Mutating an antibody against a DUF2283 protein

The target is a DUF2283 domain-containing protein from Methanomassiliicoccales, possibly just one domain of it: MDIVEGIVKKRLEALRSRGDGSSYEDDHMETECGTRGLIRITDRQGEVVGLEFIEPEDLWFDPDAVEEYAETLEDGISVTVIVPDEERLRAEATLREEVGREVKVLSYSEIGKLS

The starting binder is an antibody Fv, numbered sequentially along each chain: VH: DVQLQESGPSLVKPSQTLSLTCSVTGDSIKLYLLSWIRKFPGNRLEYMGYVVDDGGTYYNPSLKSRISITRDTSKNQYYLDLNSVTTEDTATYYCANNLFDYWGQGTLVTVSA VL: DIVLTQSPATLSVTPGNSVSLSCRASQSRSIPLHWYQQKSHESPRLLIKYVSRLESGIPSRFSGSGSGTDFTLSINSVETEDFGMYFCQQNRGNWVTFGGGTKLEIK

Predicted starting complex, target first:
């Protein structure tokens, strides 16, 4: 099992434990750095309210990924970026500088956090 | 935009602590991580470490027992302390932002008896 | 950890000629590589980010290329203002690595 796929599955379990009526769909994309994971969060009314990006090592640093986070936030959709533990501090600093304070950053070991 | 400037003594004696300040002006609300880098005689660059907004740090393992990087949010200042210096610590010291697109002008520190 | 090896250590060139500077990474990763210029008594200046993206205000005679472990900075028609040190840089997680540098000097 790819590391990112495992993280996506565990993150889905945590999110689904909320019992809030939201639906959660996962997706993935293969890259040279490994698998990139996505979780789409849809509310009871059918509106996409959040995207969670599970990034392999270094991919959150890609300018195209950074632009995607910014565009998602501009559409009123919440963004959480989940990165390897050793990248957590630098990723948070970088994304706050490039995207803004609204982006949330978690490490792989933090995927149990729901808020 | 962010502007960075290093300050501190230009001469430090062996065994003492080298202490430098990086002063930040401009749009400092966007500076979430500040790095220290030094350039030795002979033009070799060495990454020393960083501090982030909430005080989290990373230090180059080769310096970890001697280095401290801190910040004072009220003054928009960042500090480098390097303990127990030797002549091998003679270098030009720079602060830089996370992406290394903004650098201070550098300050030469000579360690000599 | 990534080690960046730059070659040659010194490159002598007559203004008007073109040059290529090499940076080789010890690991084959799709990790962004950046190039910096440092002239005497100046701070490093970012030239190229993300392998090939020219920074604003940098002359178009500079270009970058490469992938995997092998990266190149090219300067077409070197001008006298281009002489100085050139460094490549990568980071992985918390670790930041600079290459040993190439000195570009007048022949």
């Amino acid at each position: 099992m790819d590391i990112v796929e495992g993280i996506v599955k565990k993150r889905l379990e945590a999110l689904r434990s909320r019992g809030d009526g939201s639906s959660y769909e996962d997706d993935h994309m293969e890259t040279e750095c490994g698998t990139r994971g996505l979780i789409r969060i849809t509310d009871r009314q059918g509106e996409v309210v959040g995207l969670e990006f599970i990034e392999p090592e270094d991919l959150w640093f890609d300018p195209d990924a950074v632009e995607e986070y910014a565009e998602t936030l501009e559409d009123g959709i919440s963004v959480t970026v989940i990165v390897p533990d050793e990248e957590r501090l630098r990723a948070e600093a970088t994304l706050r500088e490039e995207v803004g304070r609204e982006v949330k950053v978690l490490s792989y070991s933090e995927i149990g956090k729901l808020s | 935009d962010v502007q960075l400037q290093e300050s501190g003594p230009s001469l430090v004696k062996p065994s003492q602590t080298l202490s430098l300040t990086c002063s930040v002006t401009g749009d400092s609300i966007k500076l979430y991580l500040l790095s220290w880098i030094r350039k030795f005689p002979g033009n070799r660059l060495e990454y020393m470490g960083y501090v982030v907004d909430d005080g989290g740090t990373y230090y180059n393992p080769s310096l970890k027992s001697r280095i401290s990087i801190t910040r004072d949010t009220s003054k928009n200042q960042y500090y480098l302390d390097l303990n127990s210096v030797t002549t091998e610590d003679t270098a030009t010291y720079y602060c830089a932002n996370n992406l290394f697109d903004y650098w201070g002008q550098g300050t030469l520190v000579t360690v000599s008896a | 950890d990534i080690v960046l090896t730059q070659s040659p250590a010194t490159l002598s060139v007559t203004p008007g000629n073109s040059v290529s500077l090499s940076c080789r990474a010890s690991q084959s990763r799709s990790i962004p590589l950046h190039w910096y210029q440092q002239k005497s008594h100046e701070s490093p200046r970012l030239l190229i980010k993300y392998v090939s993206r020219l920074e604003s205000g940098i002359p178009s005679r500079f270009s970058g290329s490469g992938s995997g472990t092998d990266f190149t900075l090219s300067i077409n028609s070197v001008e006298t203002e281009d002489f100085g040190m050139y460094f490549c840089q990568q980071n992985r997680g918390n670790w930041v690595t600079f290459g040993g540098g190439t000195k570009l000097e007048i022949k």

The site on the target combines a helical stretch from E86 to E98, a helical patch around F61 and P63, and the acidic loop residues E57 and D58. The heavy chain lies along the first, with hydrogen bonds to target R90 and T94, while the light chain mainly covers the other two. All structures and binding changes here come from a prediction model's assessment of each interface, and none is measured. Each mutant is made from, and compared with, the best design so far, called the working design.

Light-chain G93H + N94R is predicted to be strongly deleterious. In CDR-L3, G93 sits just within reach of target D58, E86, E87 and R90, and N94 hydrogen-bonds to the E86 backbone. The model cannot place the mutant reliably. Histidine may crowd the space left by glycine, and arginine may be too long to make that bond.

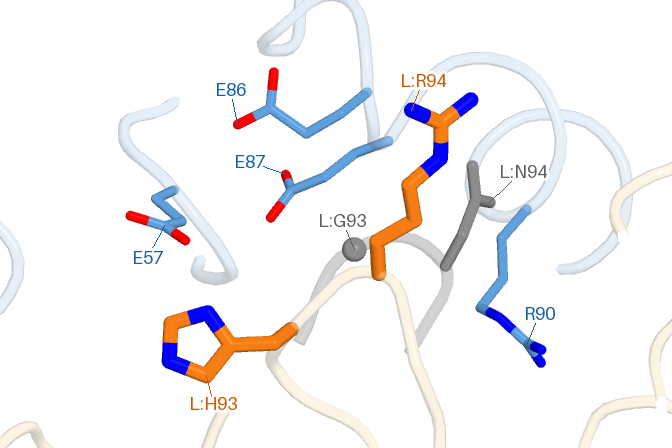
Light-chain G93H + N94R, laid onto the earlier design's pose near target E86, E87 and R90, with old side chains gray, new ones orange and target residues blue. Dashes in these pictures mark polar contacts in a single prediction; a bond that most other predictions lack is treated as absent in the text.

Light-chain I31T + R92D is less likely to bind, by the model. I31 in CDR-L1 rests against target D58, and R92 in CDR-L3 forms a salt bridge with E57. No dependable pose emerges, but an aspartate facing this acidic loop would plausibly turn attraction into repulsion.

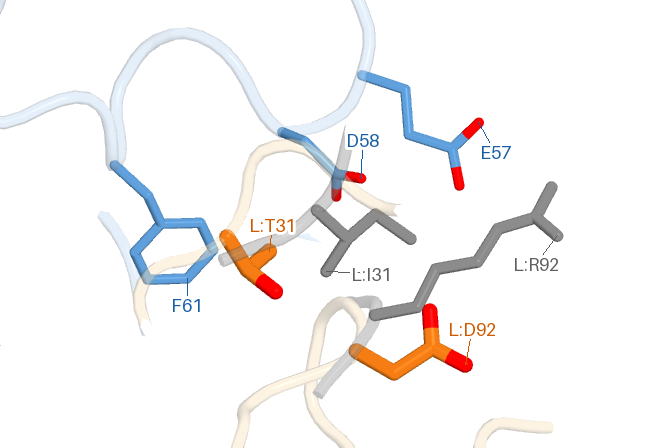
Light-chain I31T + R92D beside target E57, D58 and F61.

Heavy-chain L33G + Y50V underperforms badly in silico. L33 in CDR-H1 lies against target A93, and Y50 in CDR-H2 covers L89 and R90. The mutant's placement is uncertain. Shrinking both residues probably strips away much of the nonpolar surface that meets the helix.

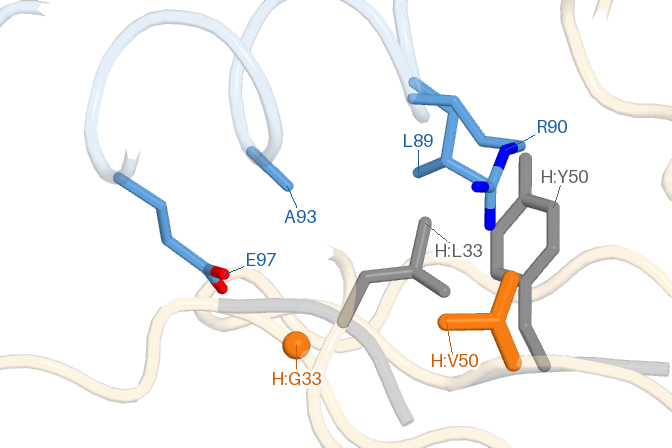
Heavy-chain L33G + Y50V near target L89, R90 and A93.

Light-chain S30N + R53K is predicted to be neutral. In CDR-L1, asparagine packs against target C33 and F61, where serine only grazed C33. In CDR-L2, lysine gives up the arginine's contact with P63 and just reaches E98. Elsewhere, light-chain R92 gains a salt bridge to target D58 as I31 leaves that residue. Gains and losses seem to cancel, and the working design is unchanged.

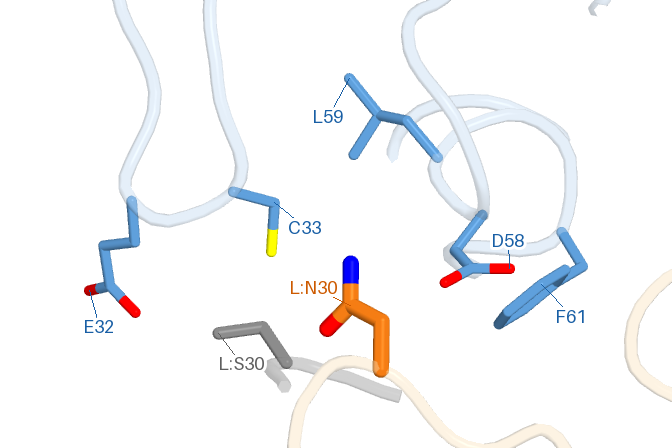
Light-chain S30N beside target C33, D58 and F61.

Heavy-chain Y50W + light-chain G93V is predicted to diminish binding. Both add bulk near target R90, and the model finds no convincing arrangement. Tryptophan may not fit where tyrosine lay on L89 and R90, or branched valine may strain a loop that relies on glycine's flexibility.

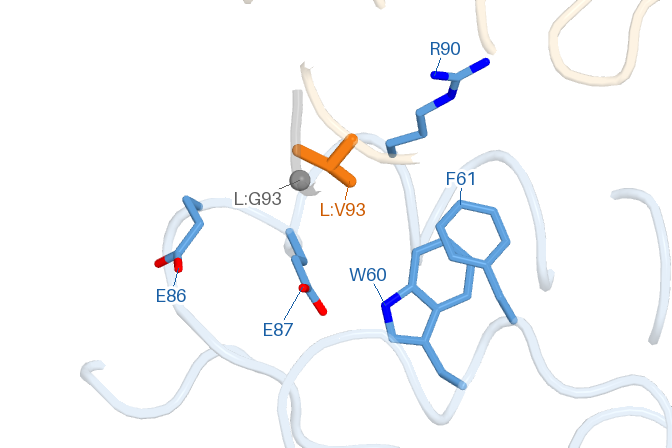
Light-chain G93V near target E86, E87 and R90.

Heavy-chain Y32D + N98D is predicted to be severely damaging. Y32 in CDR-H1 spans target A93, R96 and E97, while N98 in CDR-H3 hydrogen-bonds to R90 and T94. There is no reliable pose to inspect. The pair removes an aromatic ring and an amide hydrogen-bond donor, and adds negative charge that probably suits this acidic surface poorly.

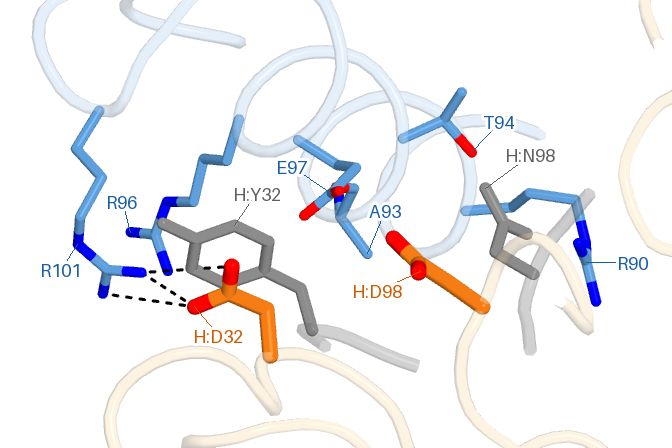
Heavy-chain Y32D + N98D near target R90, A93, T94, R96 and E97.

Heavy-chain I29H + L99R is predicted to be beneficial. In CDR-H3, leucine merely packed against target E98, whereas arginine keeps that packing and adds a salt bridge. Position 29 in CDR-H1 has no lasting target contact with either side chain. The charge pair is the likelier explanation, though an indirect effect of histidine is possible. Both mutations enter the working design.

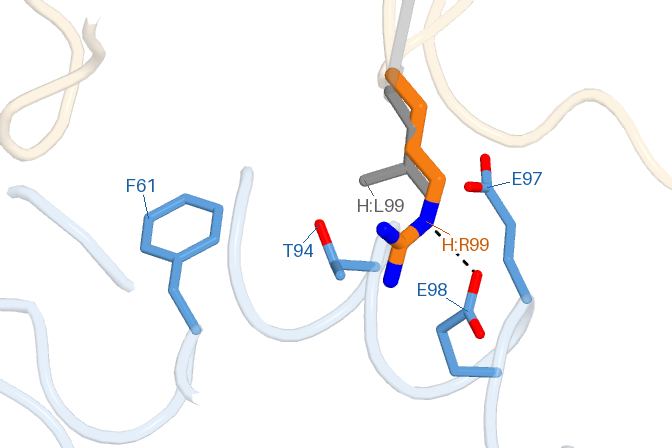
Heavy-chain L99R beside target E97 and E98.

Light-chain Y50R + R92L is far less likely to bind, by the model. In the working design, Y50 in CDR-L2 lies on target P63 and hydrogen-bonds to the F61 backbone, while R92 pairs with E57. The mutant has no well-defined placement. Leucine cannot form a salt bridge, and arginine may cover proline less well than an aromatic ring does.

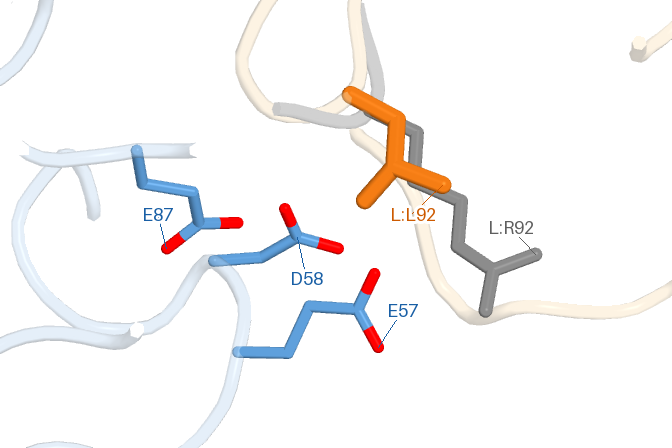
Light-chain R92L near target E57 and D58.

Heavy-chain L33Q + light-chain R53I is predicted to diminish binding sharply. L33 now packs against target R90 as well as A93, and R53 touches P63. The new contacts cannot be read with confidence. A polar amide may be a poor partner for alanine's methyl group, although isoleucine also takes a positive charge away from an acidic target.

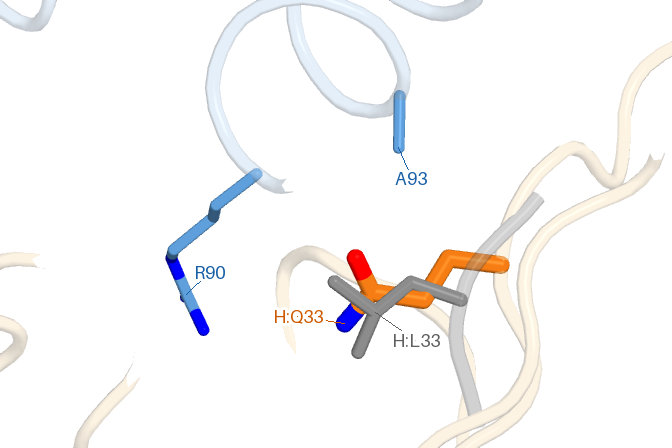
Heavy-chain L33Q beside target R90 and A93.

Light-chain R92Y + V96N underperforms in silico. Tyrosine hydrogen-bonds to target E57 and packs against E57 and D58, but the salt bridge is gone. Position 96, also in CDR-L3, only brushes R90 before and after. A neutral hydrogen bond appears to be an incomplete substitute for the charge pair, though V96N may contribute too.

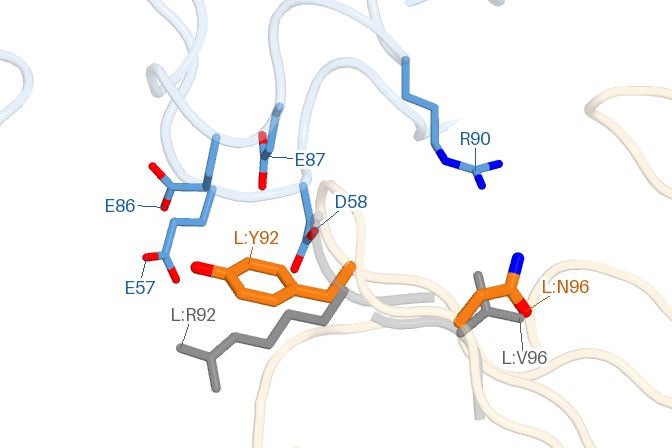
Light-chain R92Y + V96N near target E57, D58 and R90.

Heavy-chain R99S + light-chain Y50T is predicted to be deleterious. Serine loses the salt bridge to target E98 and scarcely reaches E97. Threonine loses the bond to the F61 backbone and most of the contact with P63. Light-chain K49 picks up E98 and heavy-chain Y32 meets target R101, but these apparently do not make up for two shortened side chains.

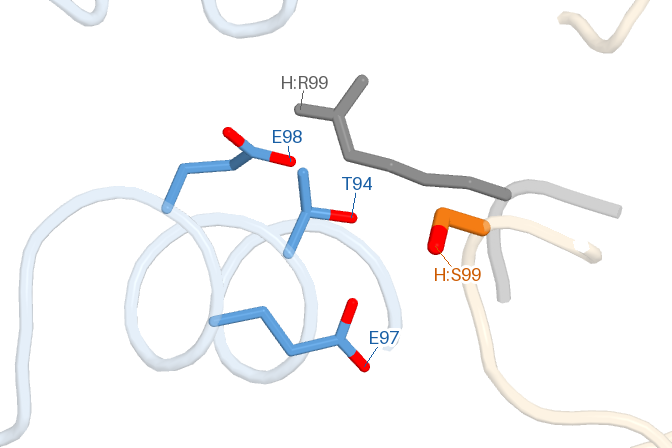
Heavy-chain R99S near target E97 and E98.

Heavy-chain N98H + light-chain G93F is predicted to be highly damaging. The model cannot settle on a pose. Histidine may not reproduce asparagine's hydrogen bonds to target R90 and T94, and phenylalanine puts a large ring in glycine's place beside D58, E87 and R90. Either could crowd this part of the interface.

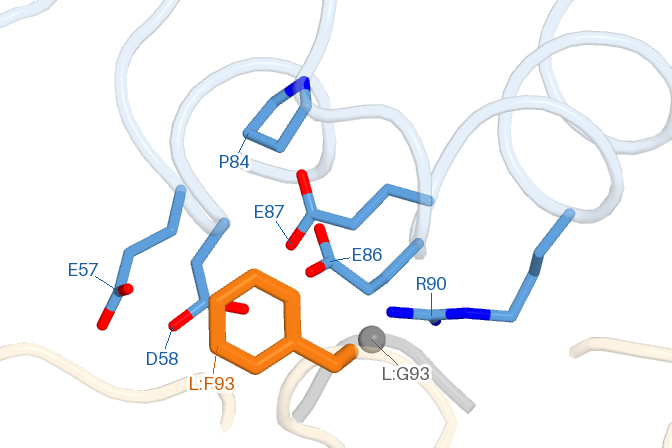
Light-chain G93F near target D58, E87 and R90.

Heavy-chain S35D + Y50A is less likely to bind, by the model. Aspartate in CDR-H1 forms a salt bridge with target R90, which serine hardly reached. Alanine, however, loses the tyrosine's packing on L89 and R90, and light-chain contacts with D58 and P63 also drop away. A new salt bridge does not seem to repay these losses.

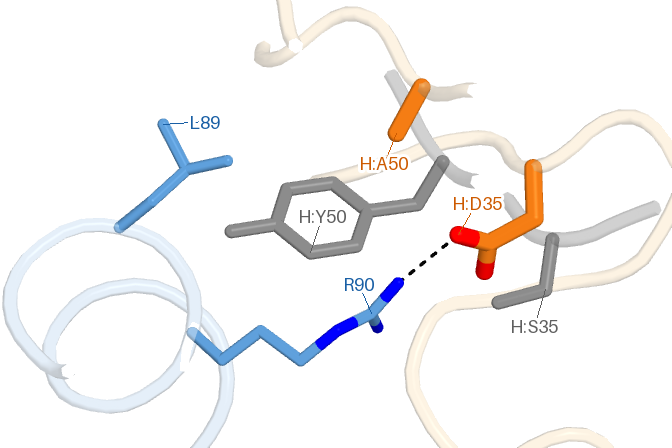
Heavy-chain S35D + Y50A beside target L89 and R90.

Heavy-chain H29K + R99L is predicted to diminish binding. The restored leucine still packs against target E98 but cannot pair with its charge, and position 29 remains out of steady contact. This strengthens the case for arginine at 99, although position 29 again changes alongside it.

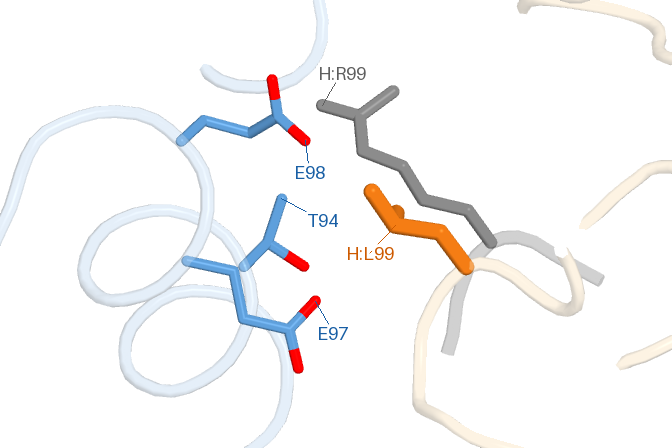
Heavy-chain R99L beside target E97 and E98.

Heavy-chain V52I + D53Y outperforms the working design in silico. In CDR-H2, isoleucine keeps valine's contact with target L89 and extends to A93. Tyrosine trades a salt bridge to R96 for hydrogen bonds to E92 and R96, and packs against both residues and A93. Elsewhere, heavy-chain Y32, N98 and R99 gain hydrogen bonds involving backbone atoms, while heavy-chain Y47 and light-chain R29 and R53 each lose a contact. Broader coverage of the helix probably explains the gain, which cannot be assigned to either mutation alone. Both are carried forward.

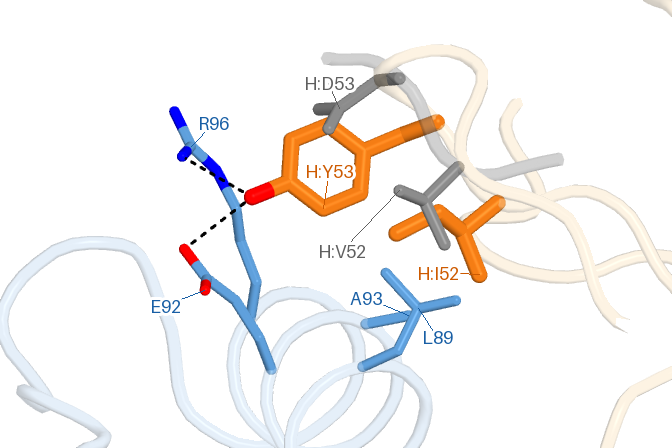
Heavy-chain V52I + D53Y beside target L89, E92, A93 and R96.

Heavy-chain L33Y + light-chain R92W is predicted to be strongly deleterious. R92 now forms salt bridges with both target E57 and D58, and tryptophan can make neither. Tyrosine may also be too large for leucine's place against R90 and A93. With no trustworthy pose, both explanations remain tentative.

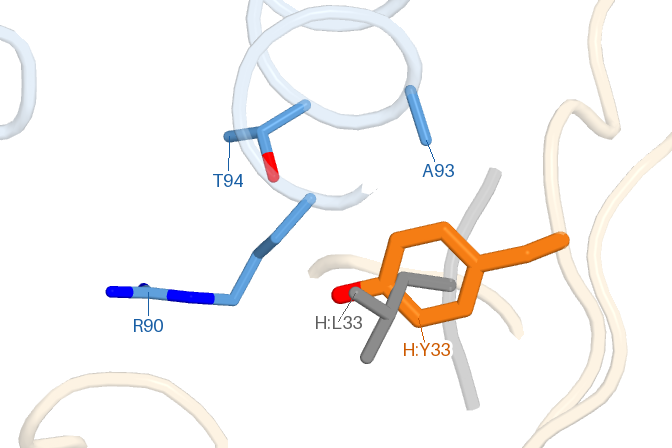
Heavy-chain L33Y near target R90, A93 and T94.

Light-chain P32I + R92F underperforms by a wide margin in silico. P32 has no steady target contact in the working design, but its rigid ring may help shape CDR-L1. Phenylalanine offers target E57 and D58 neither a charge nor a hydroxyl. Again, the model cannot position the mutant with confidence.

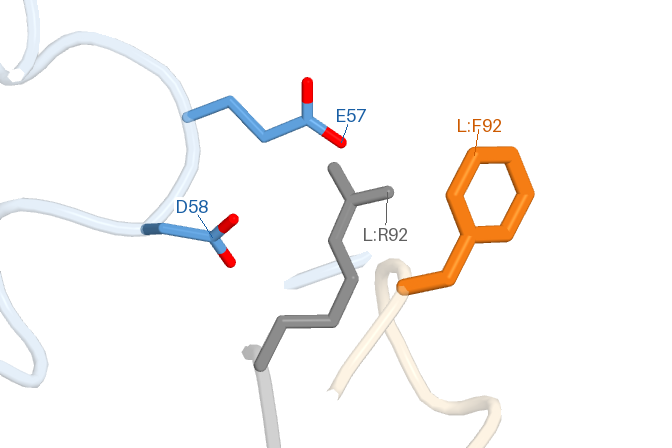
Light-chain R92F, laid onto the earlier design's pose beside target E57 and D58.

Heavy-chain Y32P + L33I is predicted to be damaging. Isoleucine preserves the packing on target R90 and A93. Proline touches A93, T94 and E97, but loses R96 and the backbone hydrogen bond to E97, possibly because it has no backbone NH. The pose shifts, and heavy-chain Y53 lets go of target E92. These losses point more to proline than to isoleucine.

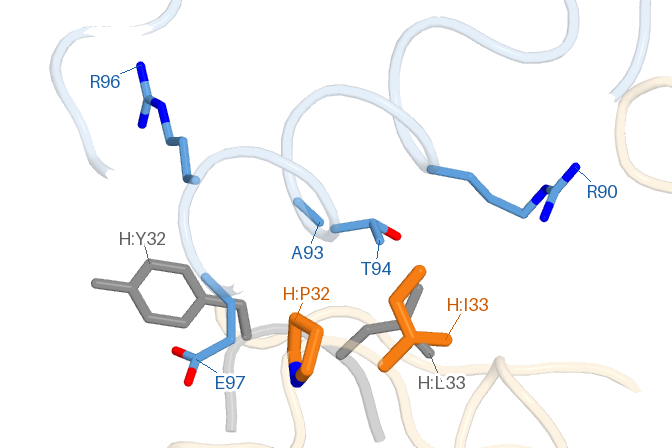
Heavy-chain Y32P + L33I near target R90, A93, R96 and E97.

The best design overall carries heavy-chain I29H + V52I + D53Y + L99R and the original light chain. It is predicted to bind far better than the start, with moderate confidence in the modelled interface.

Its sequence is: VH: DVQLQESGPSLVKPSQTLSLTCSVTGDSHKLYLLSWIRKFPGNRLEYMGYVIYDGGTYYNPSLKSRISITRDTSKNQYYLDLNSVTTEDTATYYCANNRFDYWGQGTLVTVSA VL: DIVLTQSPATLSVTPGNSVSLSCRASQSRSIPLHWYQQKSHESPRLLIKYVSRLESGIPSRFSGSGSGTDFTLSINSVETEDFGMYFCQQNRGNWVTFGGGTKLEIK

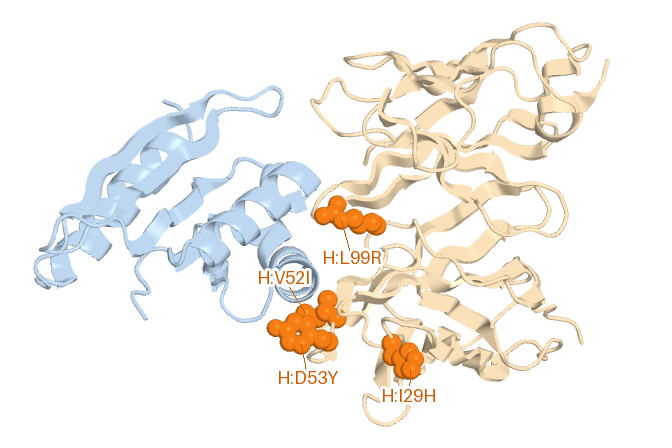
The whole final complex, with the target pale blue, the binder pale orange and the side chains that differ from the start as orange spheres.

For this target, the predictions favor close coverage of the helix from L89 to E97, with positive charges meeting the acidic residues at the edges of the site. On the heavy chain, that means tyrosines at 32, 50 and 53, medium-sized aliphatic side chains at 33 and 52 around target A93, asparagine at 98 for R90 and T94, and arginine at 99 for E98. On the light chain, they favor arginine at 92 for target E57 and D58, glycine at 93, and tyrosine at 50 over P63.

They argue against removing the charge at light-chain 92 or heavy-chain 99, adding bulk at light-chain 93, shrinking the interface tyrosines, replacing heavy-chain N98, or making heavy-chain 33 tiny, polar or aromatic. Because every mutant carries paired changes, these preferences are inferences, firmest where several mutants agree.